The surface covered by the binder lay across both helices and strands of the target, a bacterial ABM domain-containing protein. It offered a patch of nonpolar side chains, a cluster of charged and polar groups, and a stretch of strand with backbone available for hydrogen bonding. All structures and binding effects described here came from computation, and none should be taken as an experimental result.

Target sequence: MSIGRVTVLEFQSPEDVDAAEAYYEKIRDQAFPTLELVLNIRTGPTSLMSIATYPSYDAAARNLPARQVFQKEVRARVTDTFYHEGDITYFFQNAVPVVEKERQP

Starting sequence of the 84-residue minibinder: QLEELVDAFLEKIEEIMKQNDNLTGREAVAADNSQDSMENLRERVRNGDIDDARARRKLARNFRLFMEIFGGDGEELFYLFLFV

Predicted starting complex, target first:
Amino acid sequence: MSIGRVTVLEFQSPEDVDAAEAYYEKIRDQAFPTLELVLNIRTGPTSLMSIATYPSYDAAARNLPARQVFQKEVRARVTDTFYHEGDITYFFQNAVPVVEKERQP
Amino acid sequence: QLEELVDAFLEKIEEIMKQNDNLTGREAVAADNSQDSMENLRERVRNGDIDDARARRKLARNFRLFMEIFGGDGEELFYLFLFV
């Protein structure tokens, strides 16, 4: 069963959110090889909610050393953290993005 | 006082990670989350960047999440936190 990891971060500034996301994008493929999907949601000017999915808790656990490196690298930018995990019991993604198409049949 | 409670929680997390080389993936993820959250809280408490009431709520919330996964292993800390 795939799992989701919810990460809520508060940052010192909007620029710190940008920097943290840029760093994540730079290292993502090398650091987190078991990642299936990640969604970042700016819930405020200095607030970020990230939802990352993995095929299992064991798959997520294999990336923990790299996650610790990421956490240490961004720690000075972050003022608050909250983490939560659970089984993904429902998932749907539209095959054709609505925004990219003028009309659908 | 508050810093001492955060330190005690961190010591228990480290003990669990060290003592249980056979942690399940879920336990490993939970321990890592607790460690990072409490290290962040400890820094904020040390620097005076968080008021006492908010810090105590974060400590209690994180301990509750920890106990959902590690119940018996965290039981010795449970009684300490009841009096905070």

The binder's second helix made most of the initial contacts. Its Gly25, Arg26 and Val29 met target Asp58, Tyr57 and Glu85, respectively. Further along, binder Asp32, Asn33, Asp36 and Glu39 formed a polar network that included target Arg5, Arg67 and Arg75, while binder Arg44 reached target Thr79 and Asp80. From the third helix, Lys58 paired with target Asp80, and Arg61 and Leu65 rested against target Phe82. Each mutant was compared with the parent sequence, meaning the best design up to that point, and all swaps were in the binder.

The first mutant combined Val29Leu with Glu43Asp and came out ahead in the prediction. Val29, in the second helix, had packed only against target Glu85. Leucine, which extends one carbon further, kept that contact and also reached target Tyr57, Ala60 and Leu64. Position 43 only grazed target Arg75, whether as glutamate or aspartate. Better filling of the nonpolar patch was therefore the likelier explanation, although the swaps were not tested separately. Both entered the parent sequence.

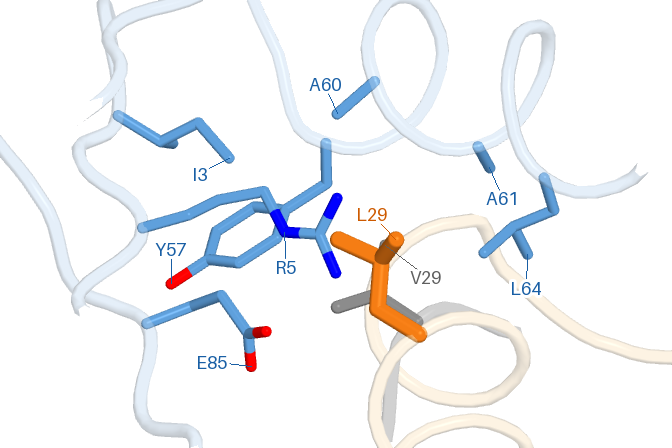
Val29Leu beside target Tyr57, Ala60, Leu64 and Glu85, with the old side chain in gray, the new one in orange and target residues in blue. In every panel, a dashed line is a polar contact in that particular model; some don't hold up in repeat predictions, and the text doesn't count them.

Arg44Ala was predicted to be neutral. The arginine had packed against target Thr79 and hydrogen-bonded to its backbone, whereas alanine made no lasting contact with the target. Elsewhere, binder Ser37 gained a hydrogen bond to the backbone of target Thr81. Either the arginine contributed little or the new bond compensated for it. The parent sequence kept Arg44.

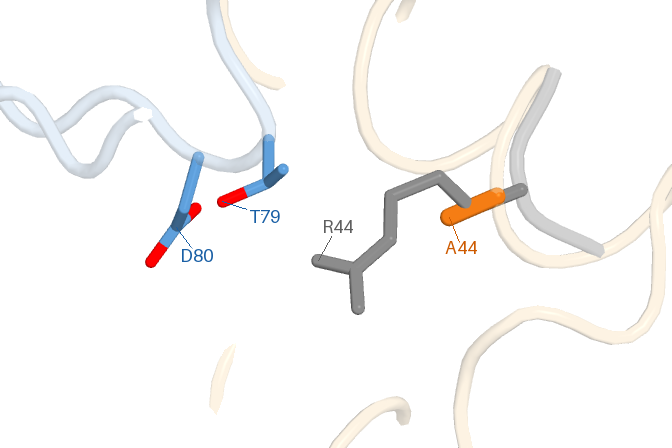
Arg44Ala with target Thr79 and Asp80.

Gly25Lys together with Leu29Tyr produced a large predicted loss. In the parent sequence, the backbone of Gly25 hydrogen-bonded to target Asp58, and Leu29 lay against the nonpolar patch. The mutant could not be placed reliably on the target, so its contacts could not be interpreted. Both swaps added bulk where the helix approached the target closely, and crowding by either was plausible. Neither was retained.

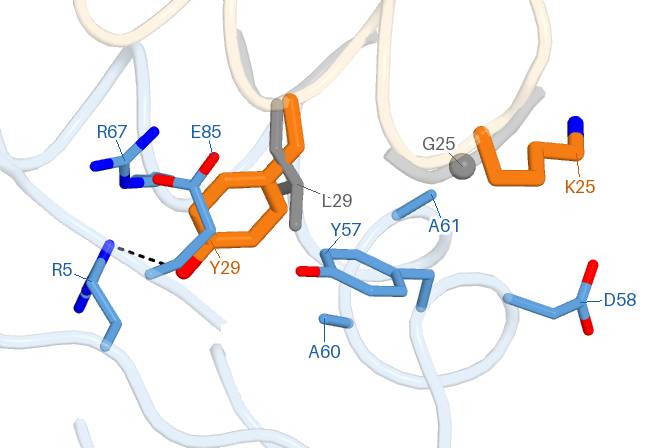
Gly25Lys and Leu29Tyr with target residues including Tyr57, Asp58, Ala60 and Glu85.

With Ala28Gly and Arg61Tyr, predicted binding was essentially unchanged. Binder position 28 had only marginal contact with the target before and after. In the third helix, Tyr61 packed on target Phe82 as the arginine had, and added a hydrogen bond to target His84. Other contacts shifted, with binder Leu65 moving from target Phe82 to His84. The rearrangement brought no net benefit, and the parent sequence stood.

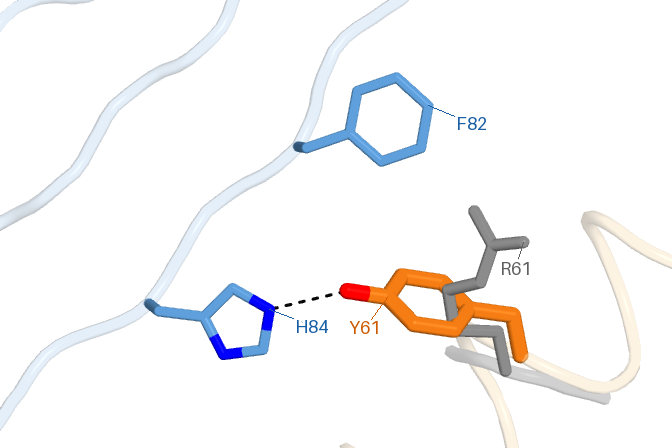
Arg61Tyr with target Phe82 and His84.

Asn40Val was predicted to boost binding. Asn40, in the second helix, had scarcely touched target Val78, Thr79 and Asp80. Valine packed against all of them and against target Arg75. Binder Asp36 and Ser37 also gained hydrogen bonds to target Thr81, and binder Leu29 reached target Ala61. Even charged and polar residues have carbon atoms that a nonpolar neighbor can cover, and valine probably suited this surface better than an amide that needed hydrogen-bond partners. Val40 joined the parent sequence.

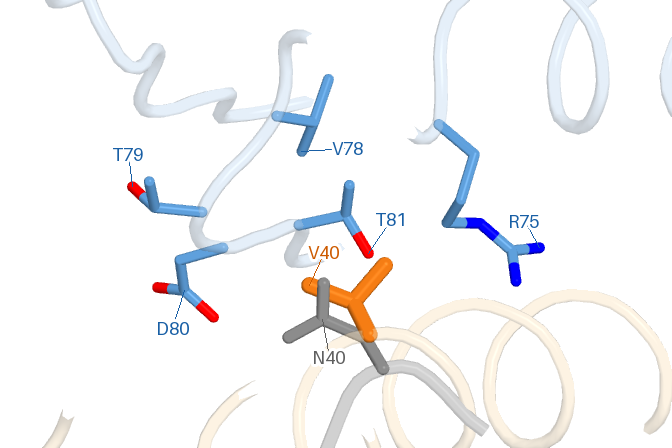
Asn40Val with target Arg75, Val78, Thr79, Asp80 and Thr81.

Arg61Leu came out level with the parent sequence in the prediction. Leucine packed against target Phe82, just as arginine and tyrosine had. Since such different side chains fared alike, the position appeared to need little more than some carbon surface against the ring. Arg61 stayed.

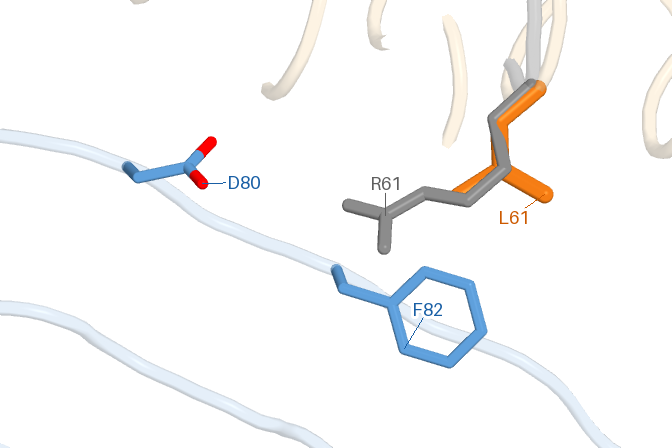
Arg61Leu with target Asp80 and Phe82.

Predicted binding was much weaker for the mutant carrying Leu29Met and Asn33Leu. Methionine preserved the leucine's packing on the nonpolar patch and also touched target Arg5 and Glu85. Asn33, however, had hydrogen-bonded to target Arg5, Arg67 and Glu85, and a leucine side chain could make none of those bonds. New salt bridges formed nearby, but binder Asp36 lost its links to target Arg75 and Thr81. Putting a nonpolar group among charged partners was the likely cost, though an effect of methionine could not be excluded. Both swaps were dropped.

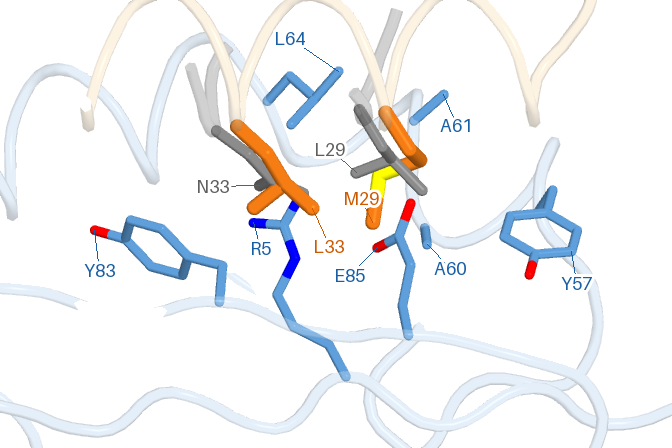
Leu29Met and Asn33Leu with target residues including Arg5, Tyr57, Leu64, Tyr83 and Glu85.

Asp36Glu was predicted to diminish binding, although it conserved the charge. From the middle of the second helix, aspartate had made a salt bridge with target Arg75 and hydrogen bonds with target Thr81 and Tyr83. Glutamate retained only the packing against target Gln71 and Tyr83, and binder Ser37 lost its bond to the Thr81 backbone. The extra methylene group apparently carried the carboxylate out of register with its partners. Asp36 remained in the parent sequence.

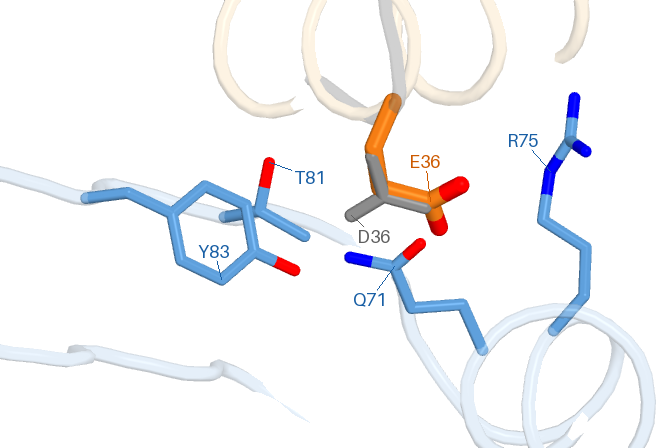
Asp36Glu with target Gln71, Arg75, Thr81 and Tyr83.

Arg44Phe fell far behind in the prediction. Arginine had been packing on target Thr79, but with phenylalanine no dependable binding arrangement emerged. Because alanine had been tolerated here, losing the arginine was unlikely to be the whole cause. The rigid ring may have been hard to accommodate, or may have disturbed the binder itself. The swap was discarded.

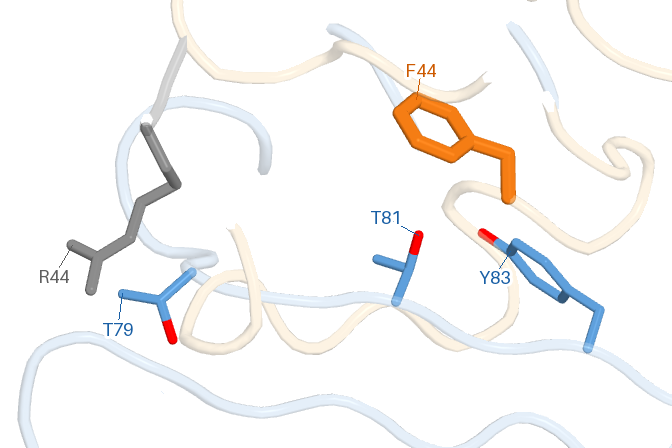
Arg44Phe, overlaid on the pose of the parent sequence, with target Thr79, Thr81 and Tyr83.

Leu65Ser gave a predicted gain. The small serine, in the third helix, still packed against target Phe82, and binder Arg61 acquired a hydrogen bond to the backbone of target Thr81. A smaller side chain may have let this helix settle more favorably against the strand, though the contacts offered only a partial explanation. Ser65 was carried into the parent sequence.

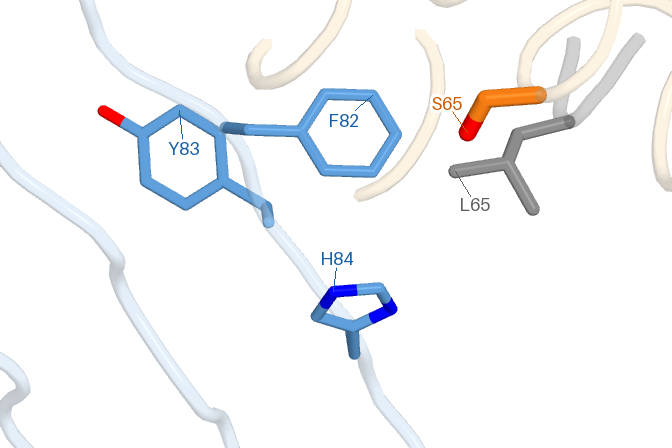
Leu65Ser with target Phe82, Tyr83 and His84.

The pairing of Asn33Asp with Ser37Ala was predicted to be deleterious. Aspartate formed salt bridges with target Arg5 and Arg67, but also brought a negative charge close to target Glu85, which had been a hydrogen-bond partner of the asparagine. Alanine lacked the hydroxyl through which Ser37 had bonded to target Thr81, and binder Arg61 lost its bond to that residue too. Either change could have been responsible, and neither was kept.

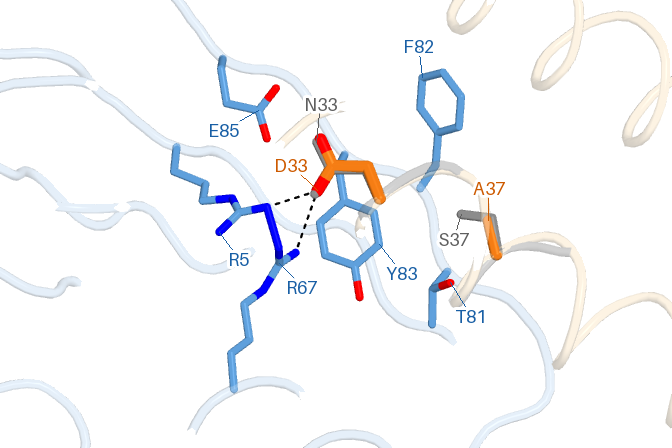
Asn33Asp and Ser37Ala with target residues including Arg5, Arg67, Thr81 and Glu85.

Ile69Val made no appreciable difference to predicted binding. Neither side chain at this third-helix position stayed in contact with the target, so removing a methyl group had little to affect at the interface. The parent sequence kept Ile69.

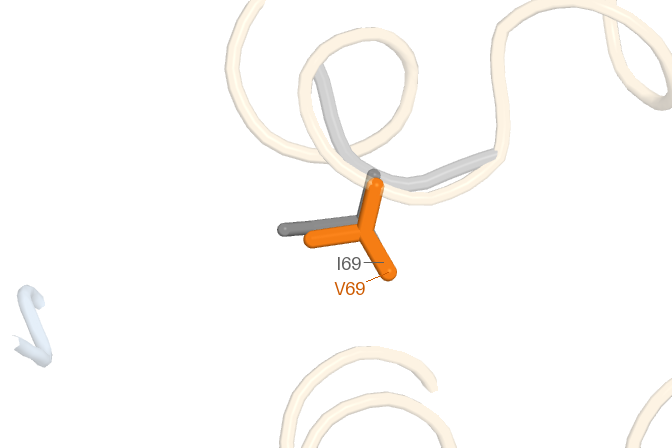
Ile69Val, with no target residue near enough to be drawn.

Glu68Arg was likewise predicted to be neutral. It reversed a charge on the third helix, but neither glutamate nor arginine engaged the target steadily, which probably explained the indifference. The swap was not adopted.

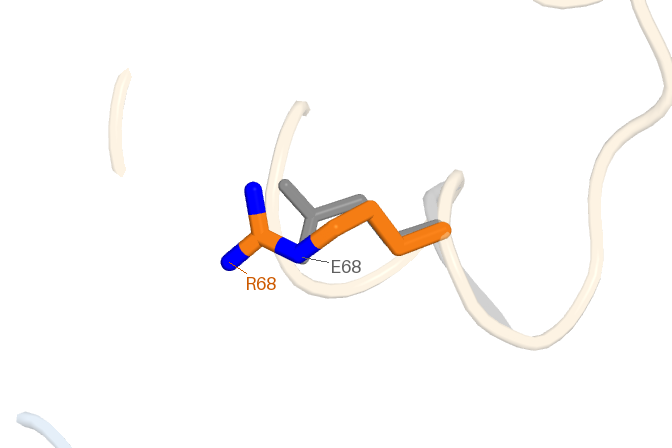
Glu68Arg, with no target residue close enough to show.

For Ser65Glu, predicted binding was weaker. Glutamate gave up the serine's contact with target Phe82. On the second helix, Asp36 and Ser37 lost hydrogen bonds to target Thr81, and the salt bridge from Glu39 to target Arg75 became simple packing. A longer, charged side chain seemed poorly suited to the aromatic ring, consistent with serine also outperforming the larger leucine. Ser65 was retained.

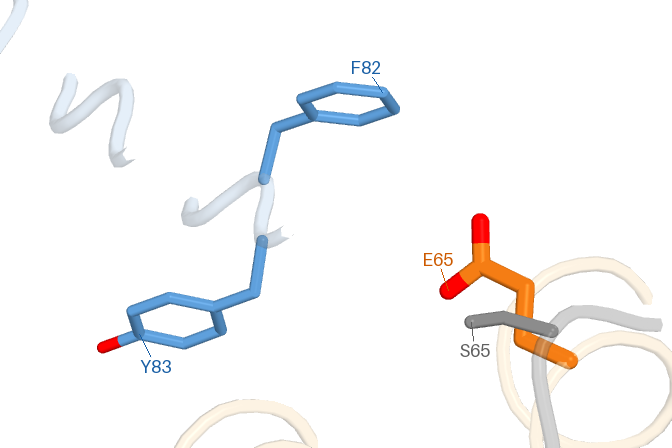
Ser65Glu with target Phe82 and Tyr83.

Arg26Tyr came out behind in the prediction. Both side chains packed on target Tyr57, so the local contact did not explain the result. Further along the second helix, Gln35 gained a hydrogen bond to target Gln68, but Asp36 and Ser37 lost bonds to target Thr81, and Asp36 no longer packed on target Tyr83. The ring may have shifted the helix slightly. Arg26 stayed in place.

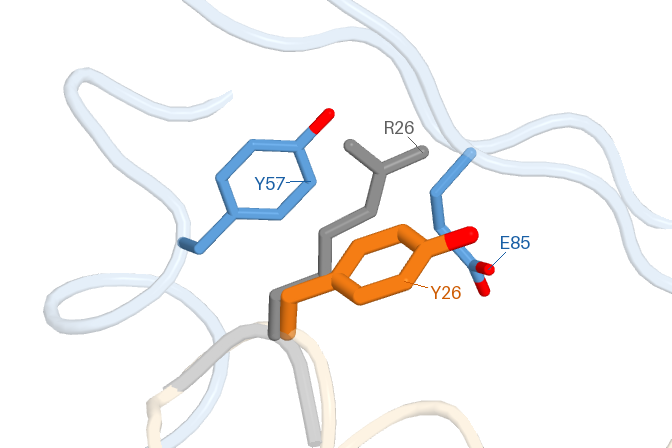
Arg26Tyr with target Tyr57 and Glu85.

Combining Asn33Asp with Glu68Arg left predicted binding about where it had been. Asp33 again bridged to target Arg5 and Arg67 while sitting near the like charge of Glu85, and Arg68 again had no steady partner. Binder Arg26 added hydrogen bonds to target Tyr57 and the Glu85 backbone. As Glu68Arg had been neutral alone, Asn33Asp appeared roughly neutral too, perhaps because attraction and repulsion balanced. This pointed to Ser37Ala as the probable cause of the earlier loss, although it was never tested alone. The parent sequence was unchanged.

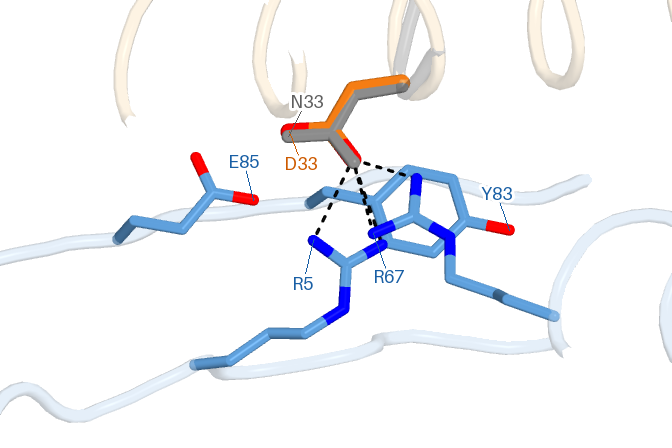
Asn33Asp with target Arg5, Arg67, Tyr83 and Glu85.

The best design overall carried Val29Leu, Asn40Val, Glu43Asp and Leu65Ser. It came out far ahead of the starting design in the prediction, with a confidently modelled interface.

Final sequence: QLEELVDAFLEKIEEIMKQNDNLTGREALAADNSQDSMEVLRDRVRNGDIDDARARRKLARNFRSFMEIFGGDGEELFYLFLFV

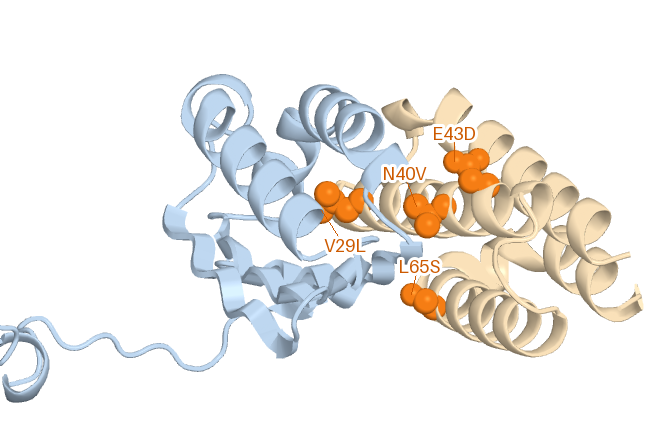
The whole final complex, with the target in pale blue, the binder in pale orange and the side chains that differ from the start as orange spheres.

Against this target, the predictions favored a binder helix with aliphatic side chains on either side of a precisely fitted polar center. Leucine at binder position 29 covered the patch around target Tyr57, Ala60, Ala61 and Leu64, and valine at 40 packed between target Arg75 and Asp80. In the center, the preferred residues were asparagine or aspartate at 33 facing target Arg5 and Arg67, the short aspartate at 36 for target Arg75, Thr81 and Tyr83, and probably serine at 37 for target Thr81. Several of the weaker mutants lost hydrogen bonds to that threonine. Beside target Phe82, the predictions favored a small serine at binder position 65, while 61 accepted varied side chains and the swaps at 68 and 69 mattered little. They disfavored glutamate at 36 or 65, tyrosine at 26 and phenylalanine at 44 and, on the less certain evidence of paired swaps, leucine at 33 and added bulk at 25 and 29 together.